Researcher: The target is a bacterial protease, with this sequence: MSNPREALFIVSDLGVERDELLVPTERLAAAGIGVTVASPSGGKIQTYLNDTDRDVVERADAALDNLTLADFDVLVIPGGTLNVDQLRCNRHAVEAVKAFVAASKPIASMCHGPWVLVEANVLPGKTLTSYHTVRTDLINAGGDWIDEPVVVSSTNGWTLITSRQPTDLDAFTAAIIDHLGH

The starting design is a 67-residue minibinder: MAMTPKELRRYLKNEYRIRLAELRERYAAIGIPDDDFYRELRSDAPAYAEMRRLQRMIDAVDAELRR

Structure prediction before any mutation:
Amino acid sequence: MSNPREALFIVSDLGVERDELLVPTERLAAAGIGVTVASPSGGKIQTYLNDTDRDVVERADAALDNLTLADFDVLVIPGGTLNVDQLRCNRHAVEAVKAFVAASKPIASMCHGPWVLVEANVLPGKTLTSYHTVRTDLINAGGDWIDEPVVVSSTNGWTLITSRQPTDLDAFTAAIIDHLGH
Amino acid sequence: MAMTPKELRRYLKNEYRIRLAELRERYAAIGIPDDDFYRELRSDAPAYAEMRRLQRMIDAVDAELRR
Repeated sequence: MSNPREALFIVSDLGVERDELLVPTERLAAAGIGVTVASPSGGKIQTYLNDTDRDVVERADAALDNLTLADFDVLVIPGGTLNVDQLRCNRHAVEAVKAFVAASKPIASMCHGPWVLVEANVLPGKTLTSYHTVRTDLINAGGDWIDEPVVVSSTNGWTLITSRQPTDLDAFTAAIIDHLGH
Repeated sequence: MAMTPKELRRYLKNEYRIRLAELRERYAAIGIPDDDFYRELRSDAPAYAEMRRLQRMIDAVDAELRR
């Protein structure tokens, strides 16, 4: 009946937390949501476990500088400290956040992922969570941080879905799927 | 009507993710930890033969797209 929803994941080429990329991409696809993973190179993505150990290598579907953002219904920003530390400085990643907010389209992010939202300056008035170590950064950027497995905030005309860490992945993915009507 | 290479890549990648989700669920139900699951996914284990075939098809399309 309705057109299939499309999810855009944005990550760096190195450092994404393995399960924060692979689990949501798998679960969204299984729910009938199209998935595109974009990175700066558009090539290999080296995943990490617990910010210390390299793990499986994934392959991007697209390069960050070669996207048609209008094609996507949700933006997903997985964590991993090294991943997001680099991604927050990528102008295409920050512009994707701004474009989704301007279009009133949902953004989902977990762990350190909200650092990109800090760079985009879209957090004033939003309630959210994250990995606990970035709490102060988010508060200083105007967010209202709370400690919950998943937080959904629809203030300011756009929806933000956030979670803290891999143990929250069930709640995180369910909230995304529910929001898209799947 | 015939798929373009880009459309075929997208289709195969979605099928890969769907099949991977199904396999993960089955292994989780019998108590296989996720770390062991991903390690075995890259092995020659017969249980993963379909995943290897899908990956080879994706790799072939990726090679065609790079030409």

How does it sit on the target?

Modeller: Every structure and binding effect described here is predicted by computation, not measured. The binder's first helix lies against the target helix carrying Thr25, Glu26 and Ala29, meeting it through Arg17, Ile18, Leu20 and Ala21. Around these, binder Arg9, Arg10, Lys13 and Arg24 form salt bridges with target Asp61, Glu6, Glu58 and Glu26, respectively. Tyr38, in the binder's second helix, rests on target Arg18 and Leu22, while the third helix passes target Arg59.

Researcher: What happens with leucine in place of Arg17, in the first helix?

Modeller: The modelled interaction gets stronger, and this variant becomes the parent sequence, the one that further mutations build on. Arginine's salt bridge to target Asp61 and hydrogen bond to the Val35 backbone go, but leucine still fits against Thr25, Ala29 and Val35 and adds Glu26. A compact hydrophobic side chain probably suits this largely nonpolar patch, though contacts also shift elsewhere.

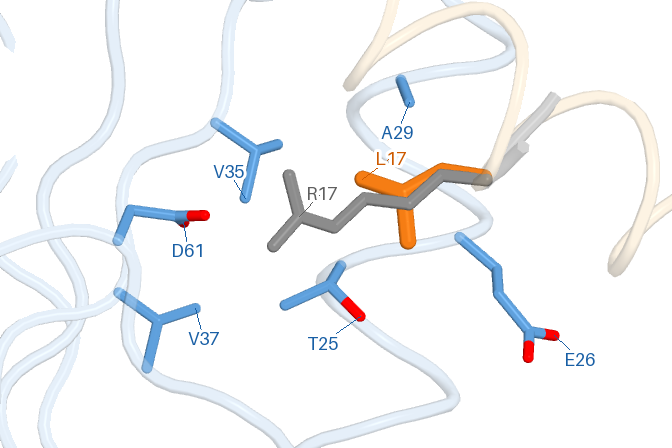
Leucine in place of Arg17, with the old side chain gray, the new one orange, and target Thr25, Glu26, Ala29, Val35, Val37 and Asp61 blue. Dashes in these pictures mark polar contacts in a single prediction; a bond that most other predictions lack is treated as absent in the text.

Researcher: And asparagine in place of Tyr16, next door?

Modeller: The predicted interaction is far weaker, so tyrosine stays. It has no consistent contact with the target, and the variant cannot be placed reliably, so contacts don't explain the loss. Asparagine is a poor helix former and may unsettle the binder's fold.

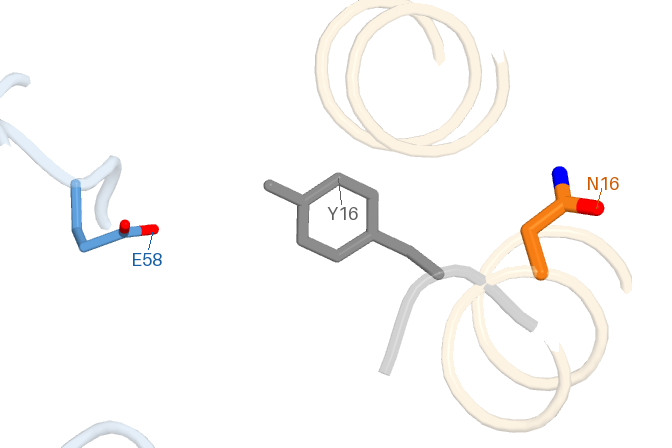
Asparagine in place of Tyr16, overlaid on the earlier pose, with target Glu58.

Researcher: What about aspartate in place of Gln55, in the third helix?

Modeller: That strengthens the modelled interaction and is carried forward. Glutamine simply rests against target Arg59, whereas aspartate makes a salt bridge and a backbone hydrogen bond with it. Binder Ile58 also settles against that arginine. Pairing its positive charge is the likely benefit.

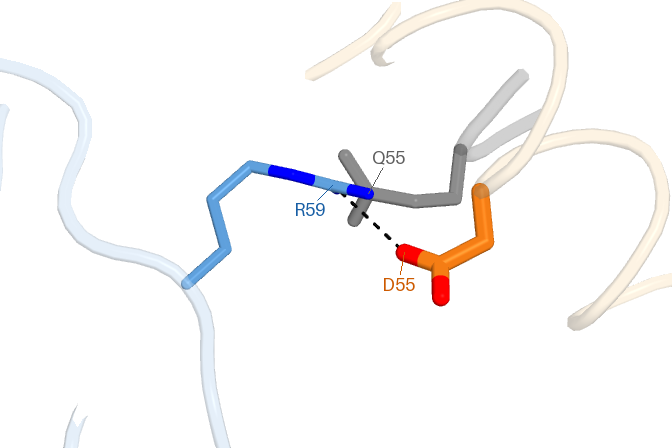
Aspartate in place of Gln55, beside target Arg59.

Researcher: Suppose we put phenylalanine in place of Leu17 and leucine in place of Ile58.

Modeller: Together they make the modelled interaction much weaker, and neither is kept. In the parent sequence, Leu17 fits the patch around target Ala29 and Val35, and Ile58 touches target Arg59. The variant has no dependable binding position. The aromatic ring may be too bulky, but the effects of the two mutations can't be separated.

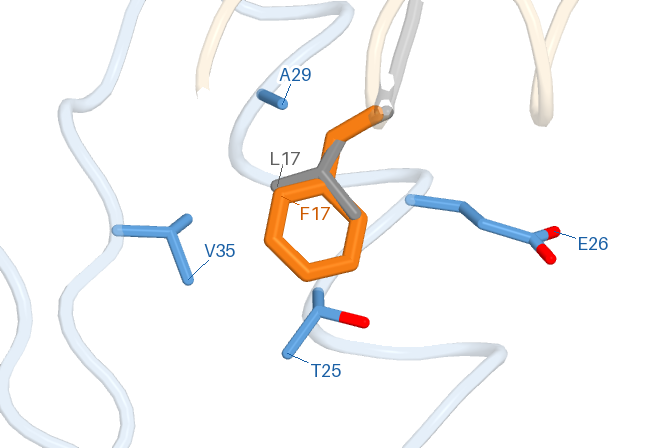
Phenylalanine in place of Leu17, with target Thr25, Glu26, Ala29 and Val35.

Researcher: How does alanine in place of Ile18 fare, in the first helix?

Modeller: The computed interaction weakens sharply, so the parent sequence stands. Isoleucine lies against target Ala29, and with alanine the binder's placement becomes uncertain. A lone methyl group probably cannot reach far enough to preserve that hydrophobic contact.

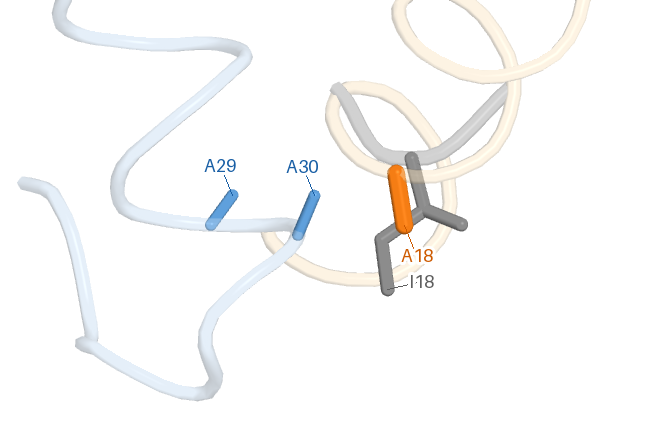
Alanine in place of Ile18, near target Ala29 and Ala30.

Researcher: And isoleucine in place of Arg10, earlier in that helix?

Modeller: This gives a much weaker modelled interaction and is dropped. Arginine pairs with target Glu6, while isoleucine finds no lasting partner. Binder Ile18 also loses touch with target Ala29, suggesting that the disturbance spreads along the helix.

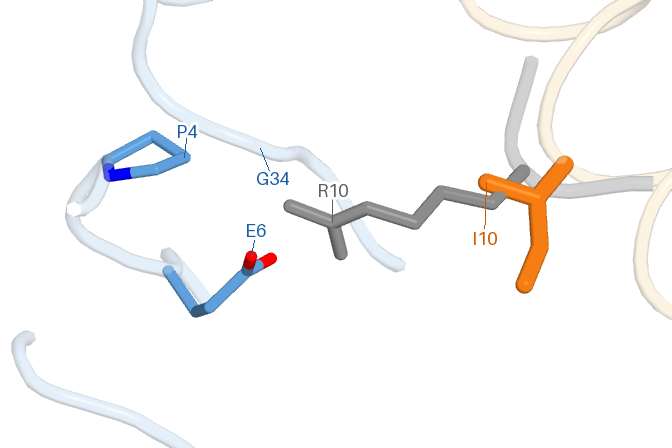
Isoleucine in place of Arg10, with target Pro4, Glu6 and Gly34.

Researcher: What does methionine in place of Leu20 do, in the same helix?

Modeller: The modelled interaction gets stronger, and methionine joins the parent sequence. Both side chains lie against target Glu26, so the direct contact explains little, although flexible methionine may fit the glutamate's carbon chain better. Elsewhere, binder Asp35 no longer sits near the like-charged target Asp19, and binder Arg9 loses some packing against target Asp61.

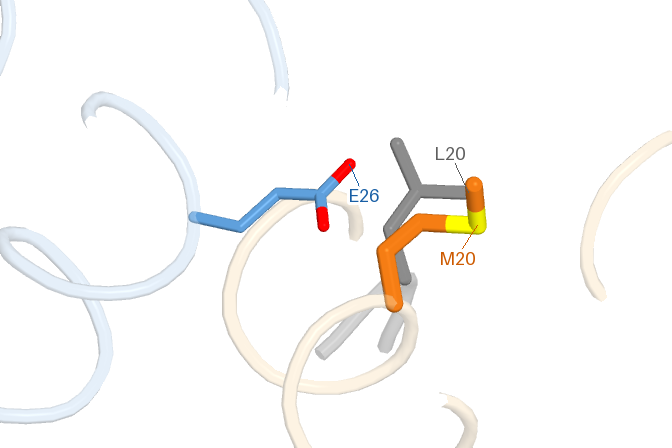
Methionine in place of Leu20, beside target Glu26.

Researcher: What about lysine in place of Ile18?

Modeller: Predicted binding is far weaker, so isoleucine remains. Lysine still touches target Ala29, and binder Lys13 gains packing against target Asp61, so the contacts don't account for it. There may be a cost to holding a charged group beside a nonpolar surface.

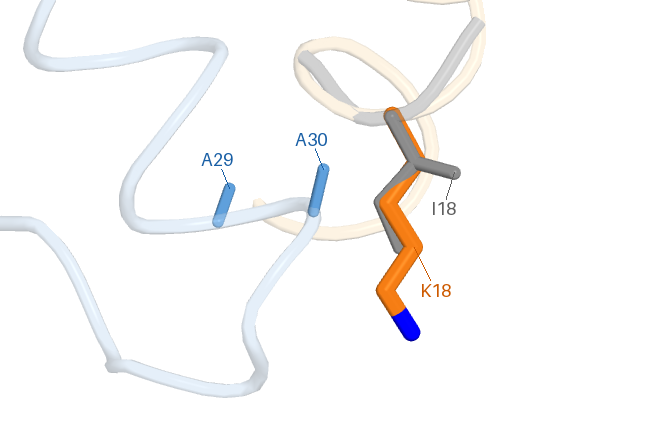
Lysine in place of Ile18, with target Ala29 and Ala30.

Researcher: And glutamate in place of Lys13, also in the first helix?

Modeller: It greatly weakens the modelled interaction and is left behind. In the parent sequence, lysine forms a salt bridge with target Asp61. Glutamate holds no stable contact, and the binder sits differently, plausibly because repulsion has replaced attraction.

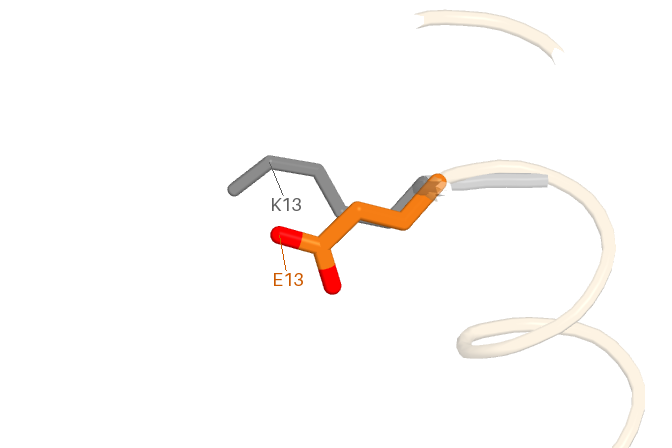
Glutamate in place of Lys13, with the earlier binder overlaid on the new pose.

Researcher: How about proline in place of Arg10?

Modeller: The modelled interaction gets weaker, and arginine is retained. As with isoleucine, the salt bridge to target Glu6 disappears with nothing in its place, which points to that pairing as the shared cause. Proline can also distort a helix, yet it costs less than isoleucine here, a difference the contacts leave unexplained.

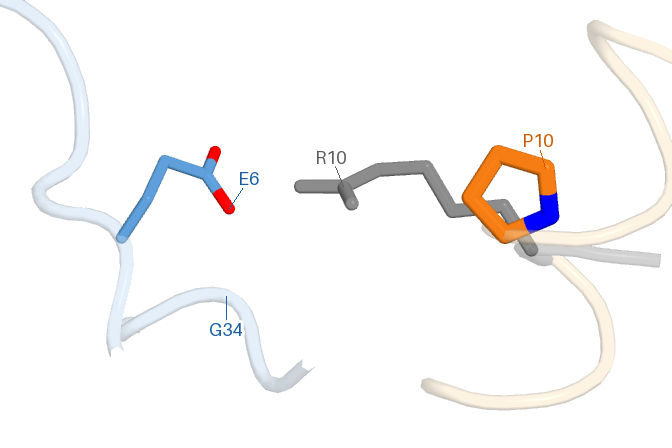
Proline in place of Arg10, with target Glu6 and Gly34.

Researcher: What comes of tyrosine in place of Ile18?

Modeller: A far weaker predicted interaction, leaving the parent sequence unchanged. Tyrosine fails to maintain isoleucine's contact with target Ala29. Taken with alanine and lysine, this suggests the position needs a medium-sized nonpolar side chain.

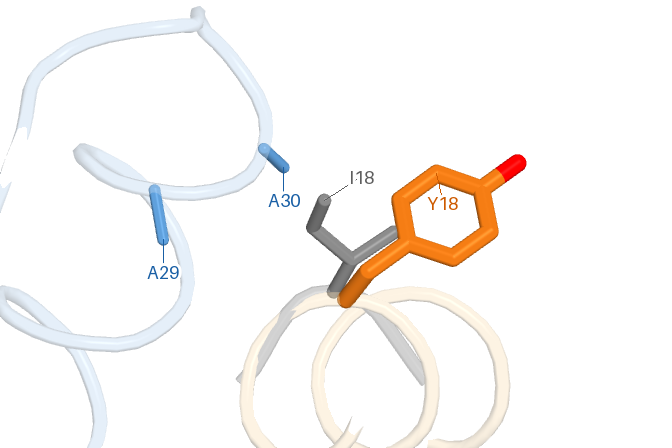
Tyrosine in place of Ile18, near target Ala29 and Ala30.

Researcher: And lysine in place of Met20?

Modeller: The computed interaction becomes much weaker, so methionine stays. Lysine keeps the packing against target Glu26 and even adds a salt bridge to it, while binder Asp35 returns to the vicinity of target Asp19. Since binder Arg24 already pairs with that glutamate, another charge may not repay the cost of shedding water where leucine and methionine both fit.

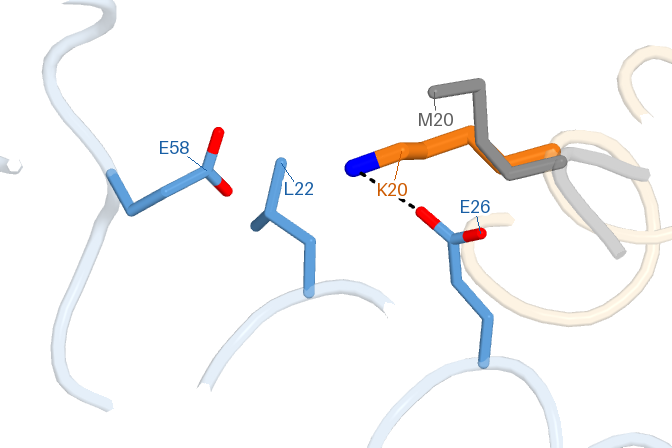
Lysine in place of Met20, with target Leu22, Glu26 and Glu58.

Researcher: What about lysine in place of Arg24, further along the helix?

Modeller: The modelled interaction weakens greatly, and the mutation is discarded. Lysine preserves the salt bridge and packing with target Glu26 but loses Val23. Binder Tyr38 also comes away from target Arg18 and Leu22. Charge alone seems insufficient, and arginine's longer reach and broad, flat tip may support the surrounding fit.

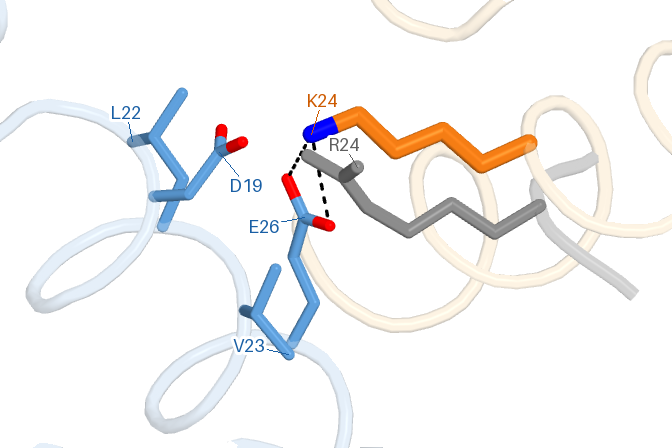
Lysine in place of Arg24, with target Asp19, Leu22, Val23 and Glu26.

Researcher: How does asparagine in place of Arg9 fare, early in the first helix?

Modeller: It leaves the predicted interaction far weaker, so arginine is kept. Although close to the positive target Arg59, the binder's arginine pairs with target Asp61 and hydrogen bonds to the Ala60 backbone. Asparagine is shorter and neutral, and losing those links may be why no reliable pose emerges.

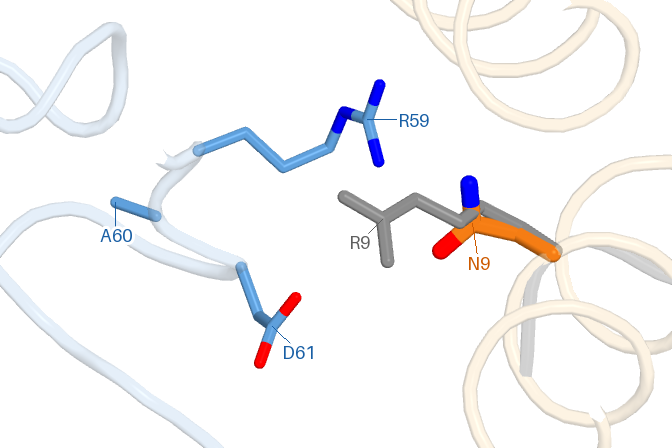
Asparagine in place of Arg9, overlaid on the earlier pose, with target Arg59, Ala60 and Asp61.

Researcher: And alanine in place of Asp34, in a loop, together with phenylalanine in place of Tyr38, in the second helix?

Modeller: With both, the modelled interaction gets stronger, and they enter the parent sequence. Neither aspartate nor alanine makes a persistent target contact, and phenylalanine rests on target Arg18 and Leu22 as tyrosine does. Removing a negative charge near an acidic surface could help, as could removing the hydroxyl, but the contacts don't settle it and neither mutation can be credited alone.

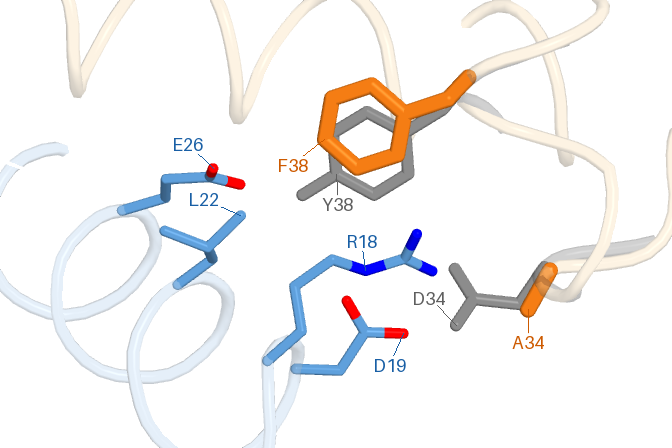
Phenylalanine in place of Tyr38 and alanine in place of Asp34, with target Arg18, Asp19, Leu22 and Glu26.

Researcher: Which design comes out best overall?

Modeller: The one carrying Leu17, Met20, Ala34, Phe38 and Asp55. Its modelled interaction is far stronger than the starting design's, and its interface is predicted with confidence. Its sequence is: MAMTPKELRRYLKNEYLIRMAELRERYAAIGIPADDFFRELRSDAPAYAEMRRLDRMIDAVDAELRR

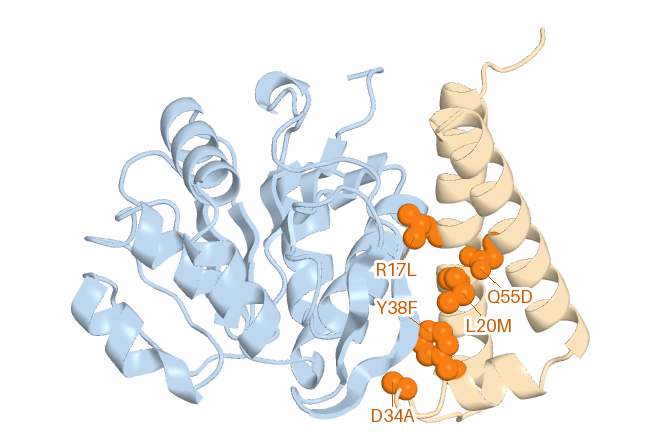
The whole final complex, with the target pale blue, the binder pale orange and the side chains that differ from the start as orange spheres.

Researcher: So what does this target want from a binder?

Modeller: The predictions favor a helix with a nonpolar centre, formed by binder Leu17, Ile18, Met20 and Ala21, over target Thr25, Glu26, Ala29 and Val35. Positive side chains flank it: binder Arg9 and Lys13 for target Asp61, Arg10 for target Glu6, and Arg24 for target Glu26 and Val23. On the other helices, they favor an aromatic ring at position 38 against target Arg18 and Leu22, and aspartate at 55, which joins binder Ile58 and Asp59 around target Arg59.

They argue against removing the flanking positive charges, putting lysine at binder positions 18, 20 or 24, or making position 18 much smaller or larger. Even binder Tyr16, without a steady partner on the target, is predicted to tolerate asparagine poorly.